# Fitting a minibinder to glutaredoxin

The binder covers a patch of glutaredoxin, from Gammaproteobacteria, where aromatic and aliphatic side chains lie among charged ones. The binder is a helical protein of 81 residues.

Target sequence: MKILEKIKNQISSNNIIIYMKGSPNNPKCGFSSKAVKIISYYTNKFVYIDVLENENIRSFLPQYSHWPTFPQIWINGKFIGGCDIIVKMFNNGELKKMINNKK

Starting binder: MSEKREELLKLIEEIWEDDPSIEEDFAKAAFGTSRPEELEKNARRKLLKALKKRKVSEEDGKEVEKIFLESFREVLKIRRQ

Co-folded model of the target and the binder:
Amino acid sequence: MKILEKIKNQISSNNIIIYMKGSPNNPKCGFSSKAVKIISYYTNKFVYIDVLENENIRSFLPQYSHWPTFPQIWINGKFIGGCDIIVKMFNNGELKKMINNKK
Amino acid sequence: MSEKREELLKLIEEIWEDDPSIEEDFAKAAFGTSRPEELEKNARRKLLKALKKRKVSEEDGKEVEKIFLESFREVLKIRRQ
Repeated sequence: MKILEKIKNQISSNNIIIYMKGSPNNPKCGFSSKAVKIISYYTNKFVYIDVLENENIRSFLPQYSHWPTFPQIWINGKFIGGCDIIVKMFNNGELKKMINNKK
Repeated sequence: MSEKREELLKLIEEIWEDDPSIEEDFAKAAFGTSRPEELEKNARRKLLKALKKRKVSEEDGKEVEKIFLESFREVLKIRRQ
């Protein structure tokens, strides 16, 4: 239960949080790399968690989100998707609106 | 927390990384068509094929399939919020 509370606090405390493999400057997975580049195109005001350095989060977050892979993008407390969903939202303009909507 | 469930989630993660078209089917279902059931069937078929190729036991395969379907249903909610 402590890990669930930690995850909930991370998600509620940060407007944009990316759970990824590696870091924005050194991604360890092509999917994580693409997702963070897309978010970085619109903003530098996001938080990341490297799940390769946080195995308890890597193990528990998929059960909480019902999404089995990384990256996982959370915006304003809500699970938005993984890499392919973010690409589609980027291409159709929805991501820009979502990032700018709650200023 | 089940240690078996953790193993199976990691297996699903590996399968999606080996075949990125599975996540593409999920994304298409969220954005593309009013017929997400066909995309679910396509993604499930790819999953089952990957489980057989990896020689996953029948019991583990049934649990993986259950987890997979739950994930698919959650992705359909993304566009509604």

Binder helix 1 runs past target K21, R58 and P68, helix 2 covers target W67, D84 and I85, and helix 4 reaches target H66 and F79. All structures and outcomes here are computed predictions, with no assay behind them.

Each candidate is compared with the parent, the best design so far. Residues belong to the binder unless marked as the target's.

## Candidate 1

Problem: What does E23→N + I78→H do?

Solution: Predicted affinity is much lower. E23 hydrogen-bonds to the backbone of target C83, and I78 rests against target F79 and I80. The candidate cannot be placed reliably, so either loss could matter.

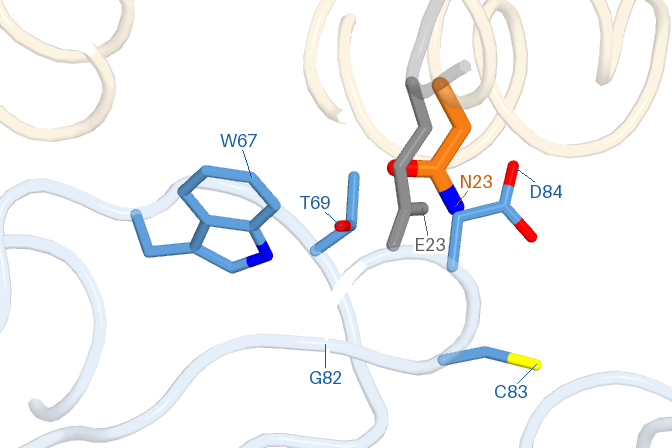
E23→N near target C83 and D84, with the old side chain gray, the new orange and target residues blue. Only one of the repeated predictions is pictured each time, with dashes for its possible hydrogen bonds; the text counts only contacts that most of the models share.

## Candidate 2

Problem: How does K10→E + F31→M fare?

Solution: It ranks far worse, with no dependable binding mode. In the parent, F31 covers target I85, K88 and M89, while K10 has no lasting partner. Neither swap is isolated.

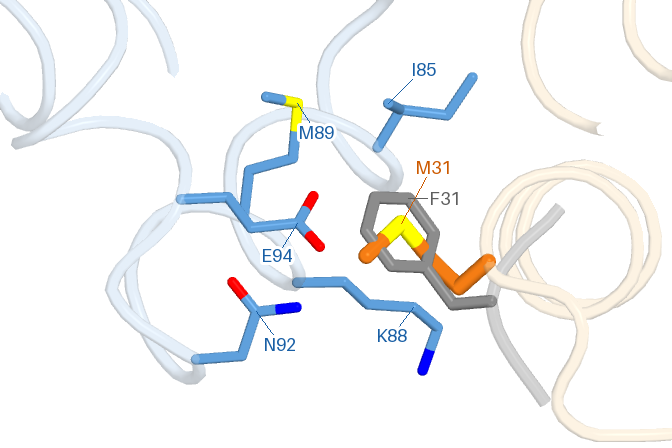
F31→M beside target I85, K88 and M89.

## Candidate 3

Problem: What follows from R5→L + E13→I?

Solution: A much weaker binder is expected, and its placement is uncertain. R5 lies against target Q63, and E13 forms salt bridges with target K21 and R58. Isoleucine cannot pair with these charges, a likely cost.

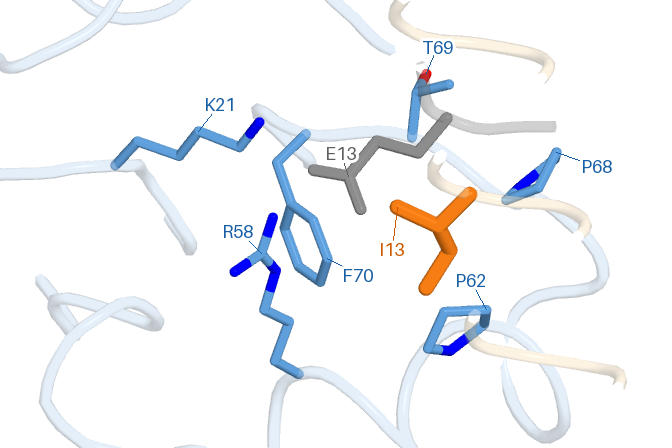
E13→I beside target K21 and R58.

## Candidate 4

Problem: Where does F31→M + I78→L rank?

Solution: About level with the parent, which stays. Methionine keeps target K88 and M89 but loses target I85, and leucine only grazes the target. Both seem tolerated, which casts suspicion on K10→E in candidate 2.

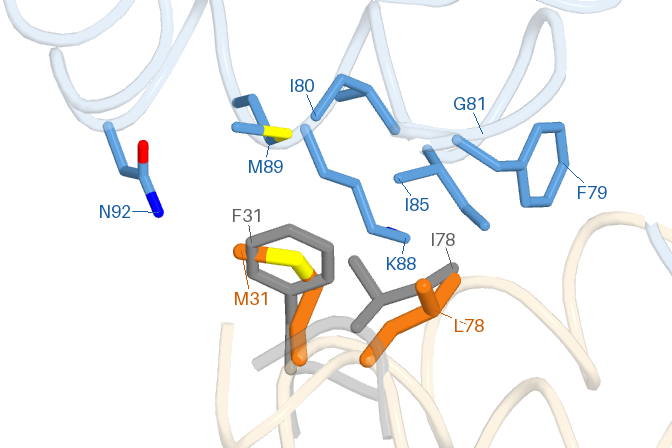
F31→M + I78→L near target F79, I85 and M89.

## Candidate 5

Problem: What about A27→R + Q81→N?

Solution: It comes out far behind in the prediction, without a reliable fit. A27 nestles against target D84, I85 and K88, where arginine is probably too bulky. Q81 makes no consistent contact.

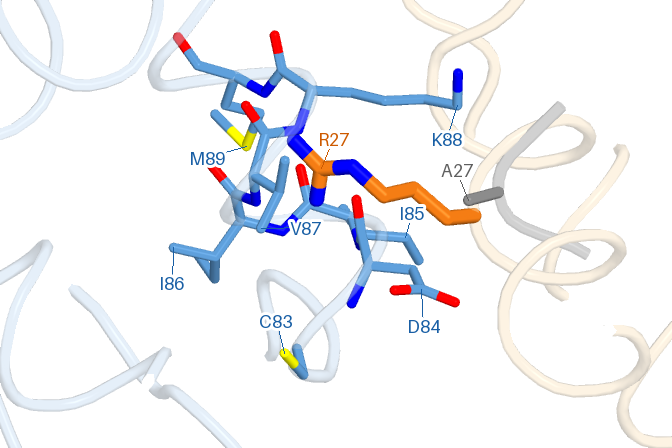
A27→R overlaid on the parent's pose, near target D84, I85 and K88.

## Candidate 6

Problem: How does E23→F + R79→Q compare?

Solution: Predicted affinity is far lower, and the binding geometry is unresolved. Phenylalanine cannot make E23's hydrogen bond to target C83, and glutamine lacks the charge that pairs R79 with target E94. Either may contribute.

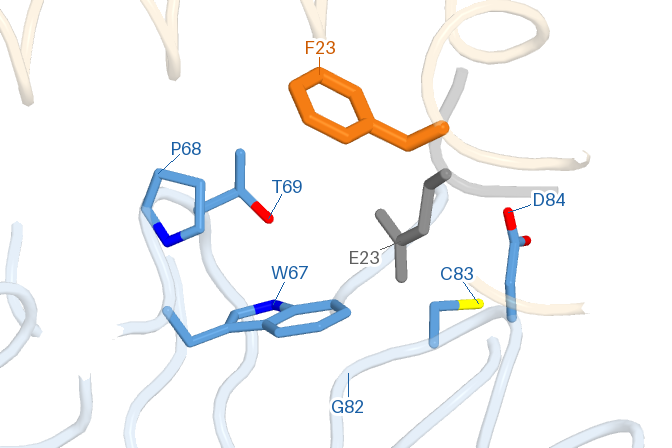
E23→F beside target W67, C83 and D84.

## Candidate 7

Problem: What happens with A27→R + I78→L?

Solution: It ranks far worse and finds no convincing position. Since L78 appears tolerated in candidate 4, crowding by arginine at 27 is the likelier cause.

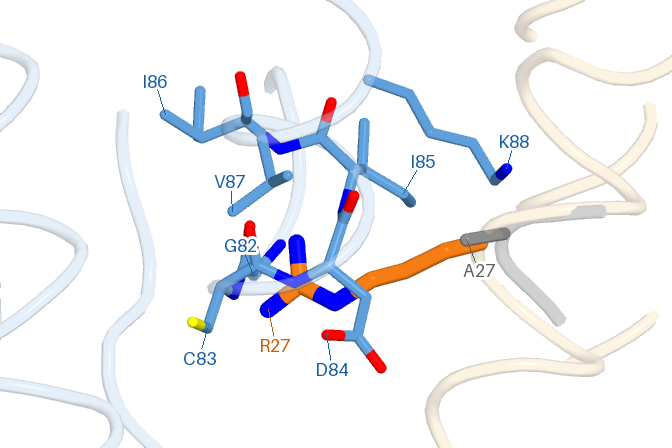
A27→R overlaid on the parent's pose, beside target D84 and I85.

## Candidate 8

Problem: What does E17→F + R79→Y bring?

Solution: It is expected to be a weaker binder. Aromatic rings replace the charges that pair with target K21 and E94. That may explain the result, though the modelled complex is too uncertain to tell.

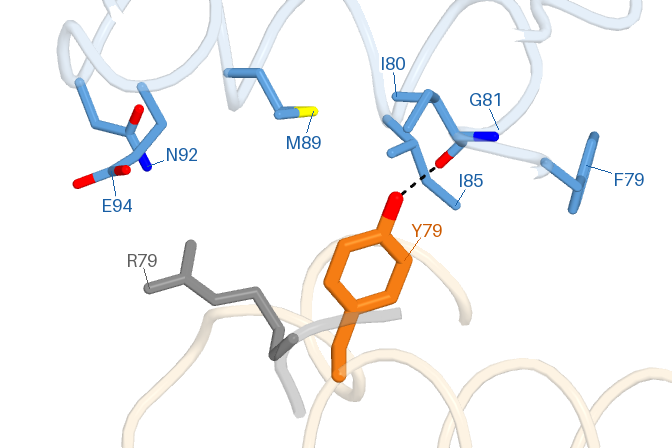
R79→Y near target M89 and E94.

## Candidate 9

Problem: How does W16→M + E74→F fare?

Solution: The modelled interface improves, and this becomes the parent. M16 keeps target P68 and T69 but leaves target W67, while E13 gains target F70. F74 meets target H66, as glutamate does. A ring may suit that histidine, but neither swap can be credited alone.

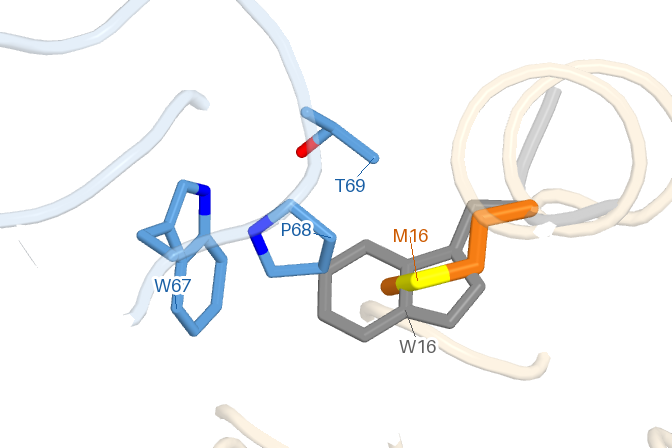
W16→M beside target W67, P68 and T69.

## Candidate 10

Problem: What comes of F74→L + R79→F?

Solution: Predicted affinity is much lower. L74 still touches target H66. F79 lies against target I80, I85 and M89 but gives up the salt bridge to target E94. The added nonpolar contact apparently cannot offset what the pair loses.

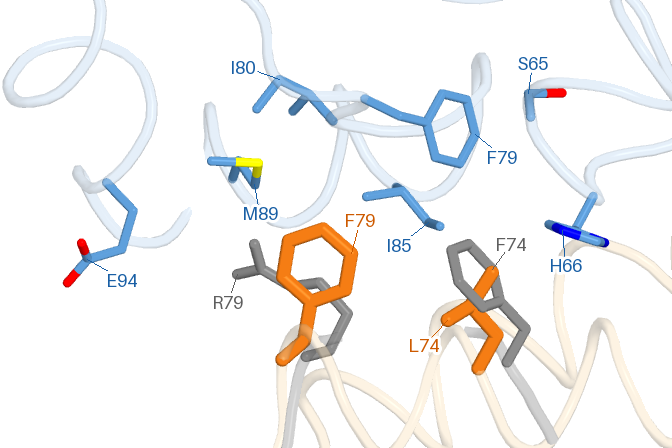
F74→L + R79→F near target H66, M89 and E94.

## Candidate 11

Problem: Where does P20→N + F74→L land?

Solution: It ranks worse. N20 still meets target F31, and L74 target H66, so those contacts explain little. E24 now sits near target D84, a possible source of repulsion.

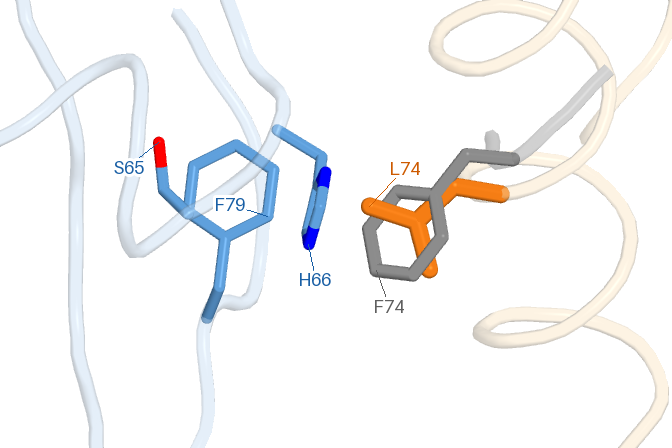
F74→L beside target H66 and F79.

## Candidate 12

Problem: What is the effect of L9→S + E13→V?

Solution: The candidate falls far behind in the prediction, with no trustworthy placement. Small, polar serine is unlikely to replace L9's packing against target P62 and Q63, and valine cannot form E13's salt bridges.

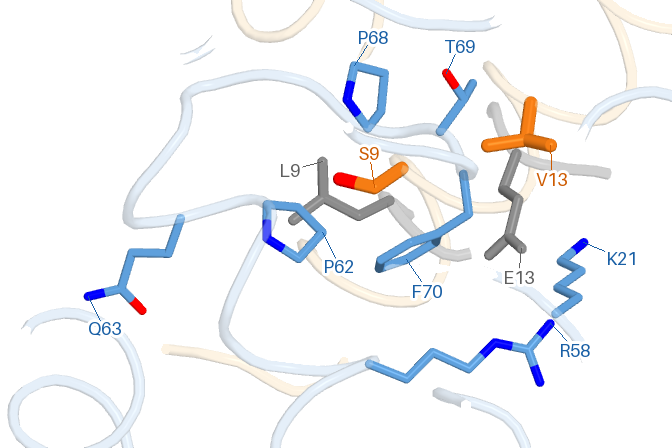
L9→S + E13→V near target K21, R58, P62 and Q63.

## Candidate 13

Problem: How does K10→E + L39→S compare?

Solution: Predicted affinity is lower. In this parent K10 pairs with target E55, and reversing the charge removes that bridge. Position 39 has no regular target contact, though serine there might loosen the binder's fold.

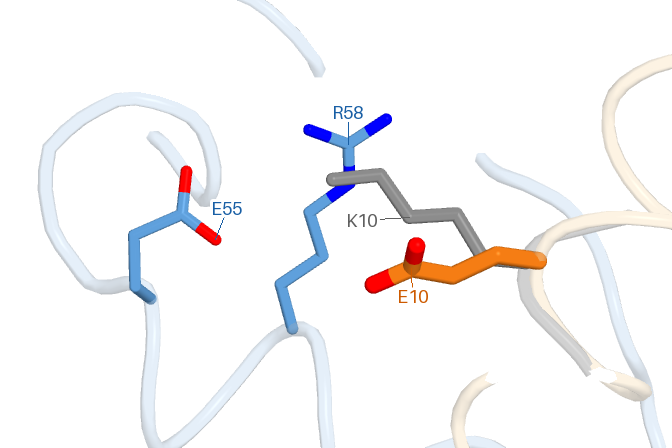
K10→E near target E55 and R58.

## Candidate 14

Problem: What does K10→R do?

Solution: It comes out ahead in the prediction and is carried forward. Arginine keeps the bridge to target E55, hydrogen-bonds to target S59 and leans on target R58 despite their like charges. Its broad guanidinium group probably allows these contacts at once.

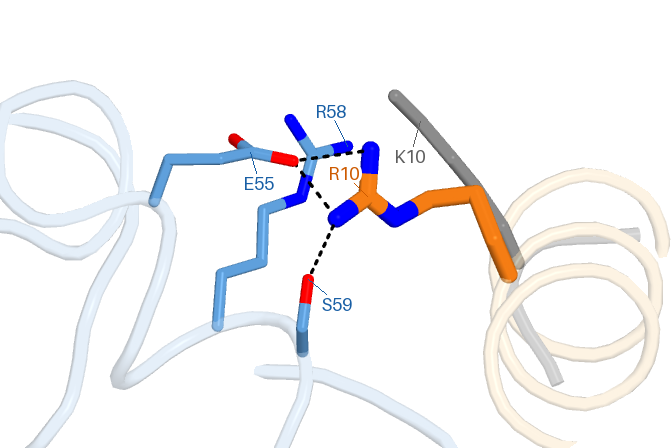
K10→R beside target E55, R58 and S59.

## Candidate 15

Problem: What about R10→P + R79→K?

Solution: The modelled interface deteriorates sharply. Proline loses all of R10's contacts and probably distorts helix 1. K79 trades the bridge to target E94 for a hydrogen bond to the backbone of target I80.

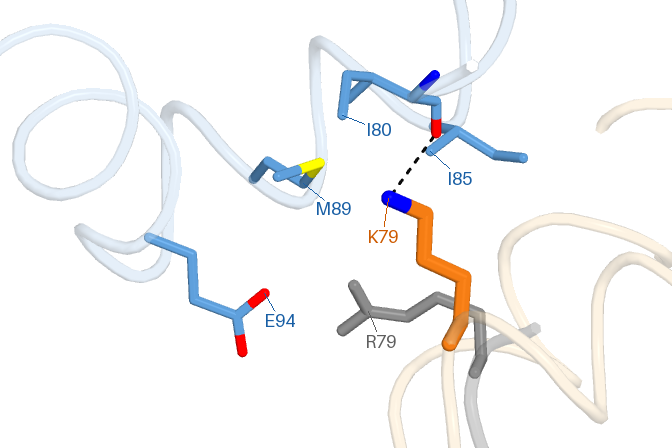
R79→K near target I80 and E94.

## Candidate 16

Problem: What follows from E24→K + V75→I?

Solution: Predicted affinity is higher, making this the parent. K24 turns a like-charge encounter with target D84 into a salt bridge. The larger I75 keeps target W67 and adds target I85. Either gain could be responsible, and the improvement comes although R79 loses its bridge to target E94.

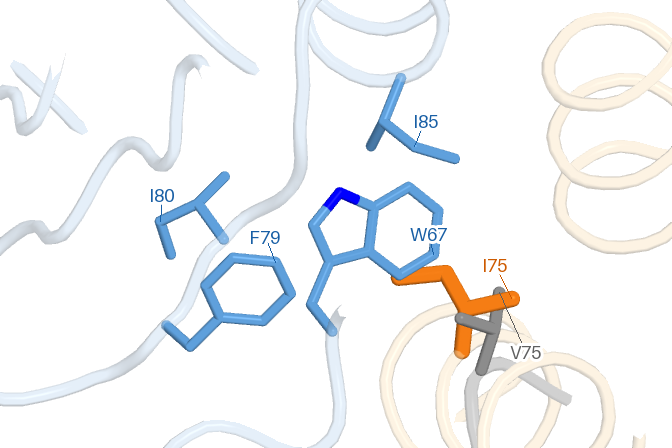
V75→I beside target W67 and I85.

## Candidate 17

Problem: How does E17→D + F74→P fare?

Solution: It ranks far worse. The shorter D17 still pairs with target K21 but no longer reaches target F31. P74 loses target H66 and F79, and may kink helix 4.

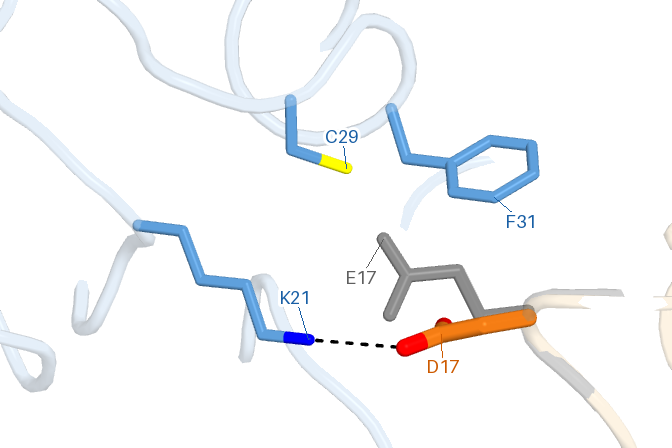
E17→D beside target K21 and F31.

## Candidate 18

Problem: What happens with E6→A + E13→V?

Solution: A far weaker binder is expected. A6 leaves target S59. V13 touches target P68 but forfeits the bridges to target K21 and R58, and R10 loses target E55 too. This suggests that E13 supports a wider charge network.

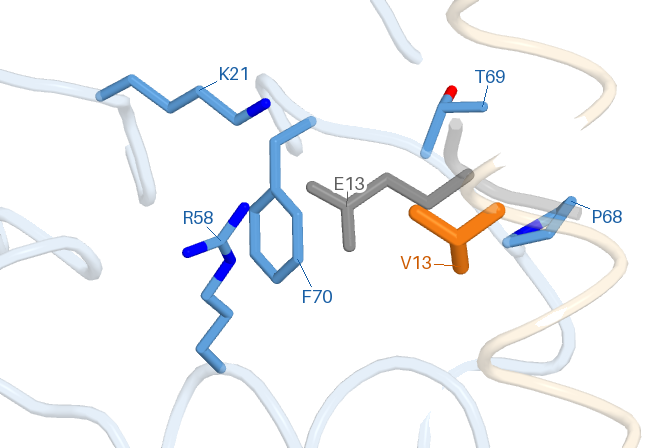
E13→V near target K21, R58 and P68.

## Candidate 19

Problem: Where does M16→F + F74→E rank?

Solution: Predicted affinity is essentially unchanged, so the parent stays. F16 keeps target T69, while E74 keeps target H66 but loses target F79. Either a ring at 74 is dispensable or the swaps offset each other.

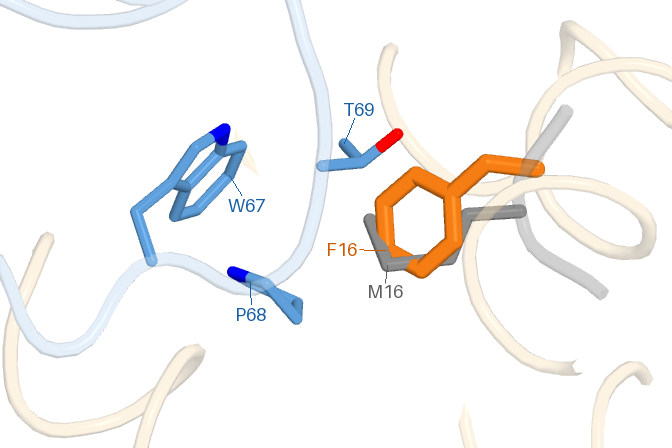
M16→F beside target W67, P68 and T69.

## What the predictions favor

The best design is candidate 16, which carries K10→R + W16→M + E24→K + E74→F + V75→I and ranks far better than the start.

Final binder: MSEKREELLRLIEEIMEDDPSIEKDFAKAAFGTSRPEELEKNARRKLLKALKKRKVSEEDGKEVEKIFLESFRFILKIRRQ

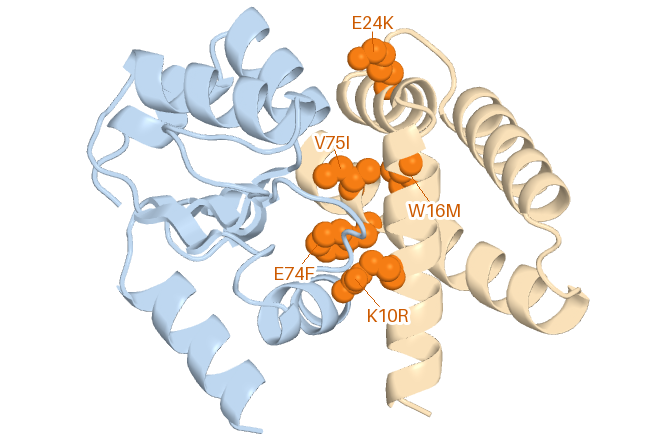
The final complex, with the target pale blue, the binder pale orange and changed side chains as orange spheres.

Along helix 1, the predictions favor matched charges: arginine at 10 for target E55 and S59, glutamate at 13 for target K21 and R58, and glutamate at 17 for target K21. Only the gain from R10 is isolated, and the other preferences are inferred from paired swaps.

On helix 2, they favor glutamate at 23 for hydrogen bonds to the target's backbone, lysine at 24 opposite target D84, and a small residue at 27. Nonpolar L9, F26, F31, I75 and I78 supply packing across target P62, W67, F79, I85 and M89. Positions 16, 31, 74 and 78 appear to allow some variety.

The predictions argue against nonpolar replacements for E13, an acid at 10, arginine at 27 and proline at 10 or 74. Every candidate that replaces E23 or R79, or puts leucine at 74, also falls behind, though always alongside another swap.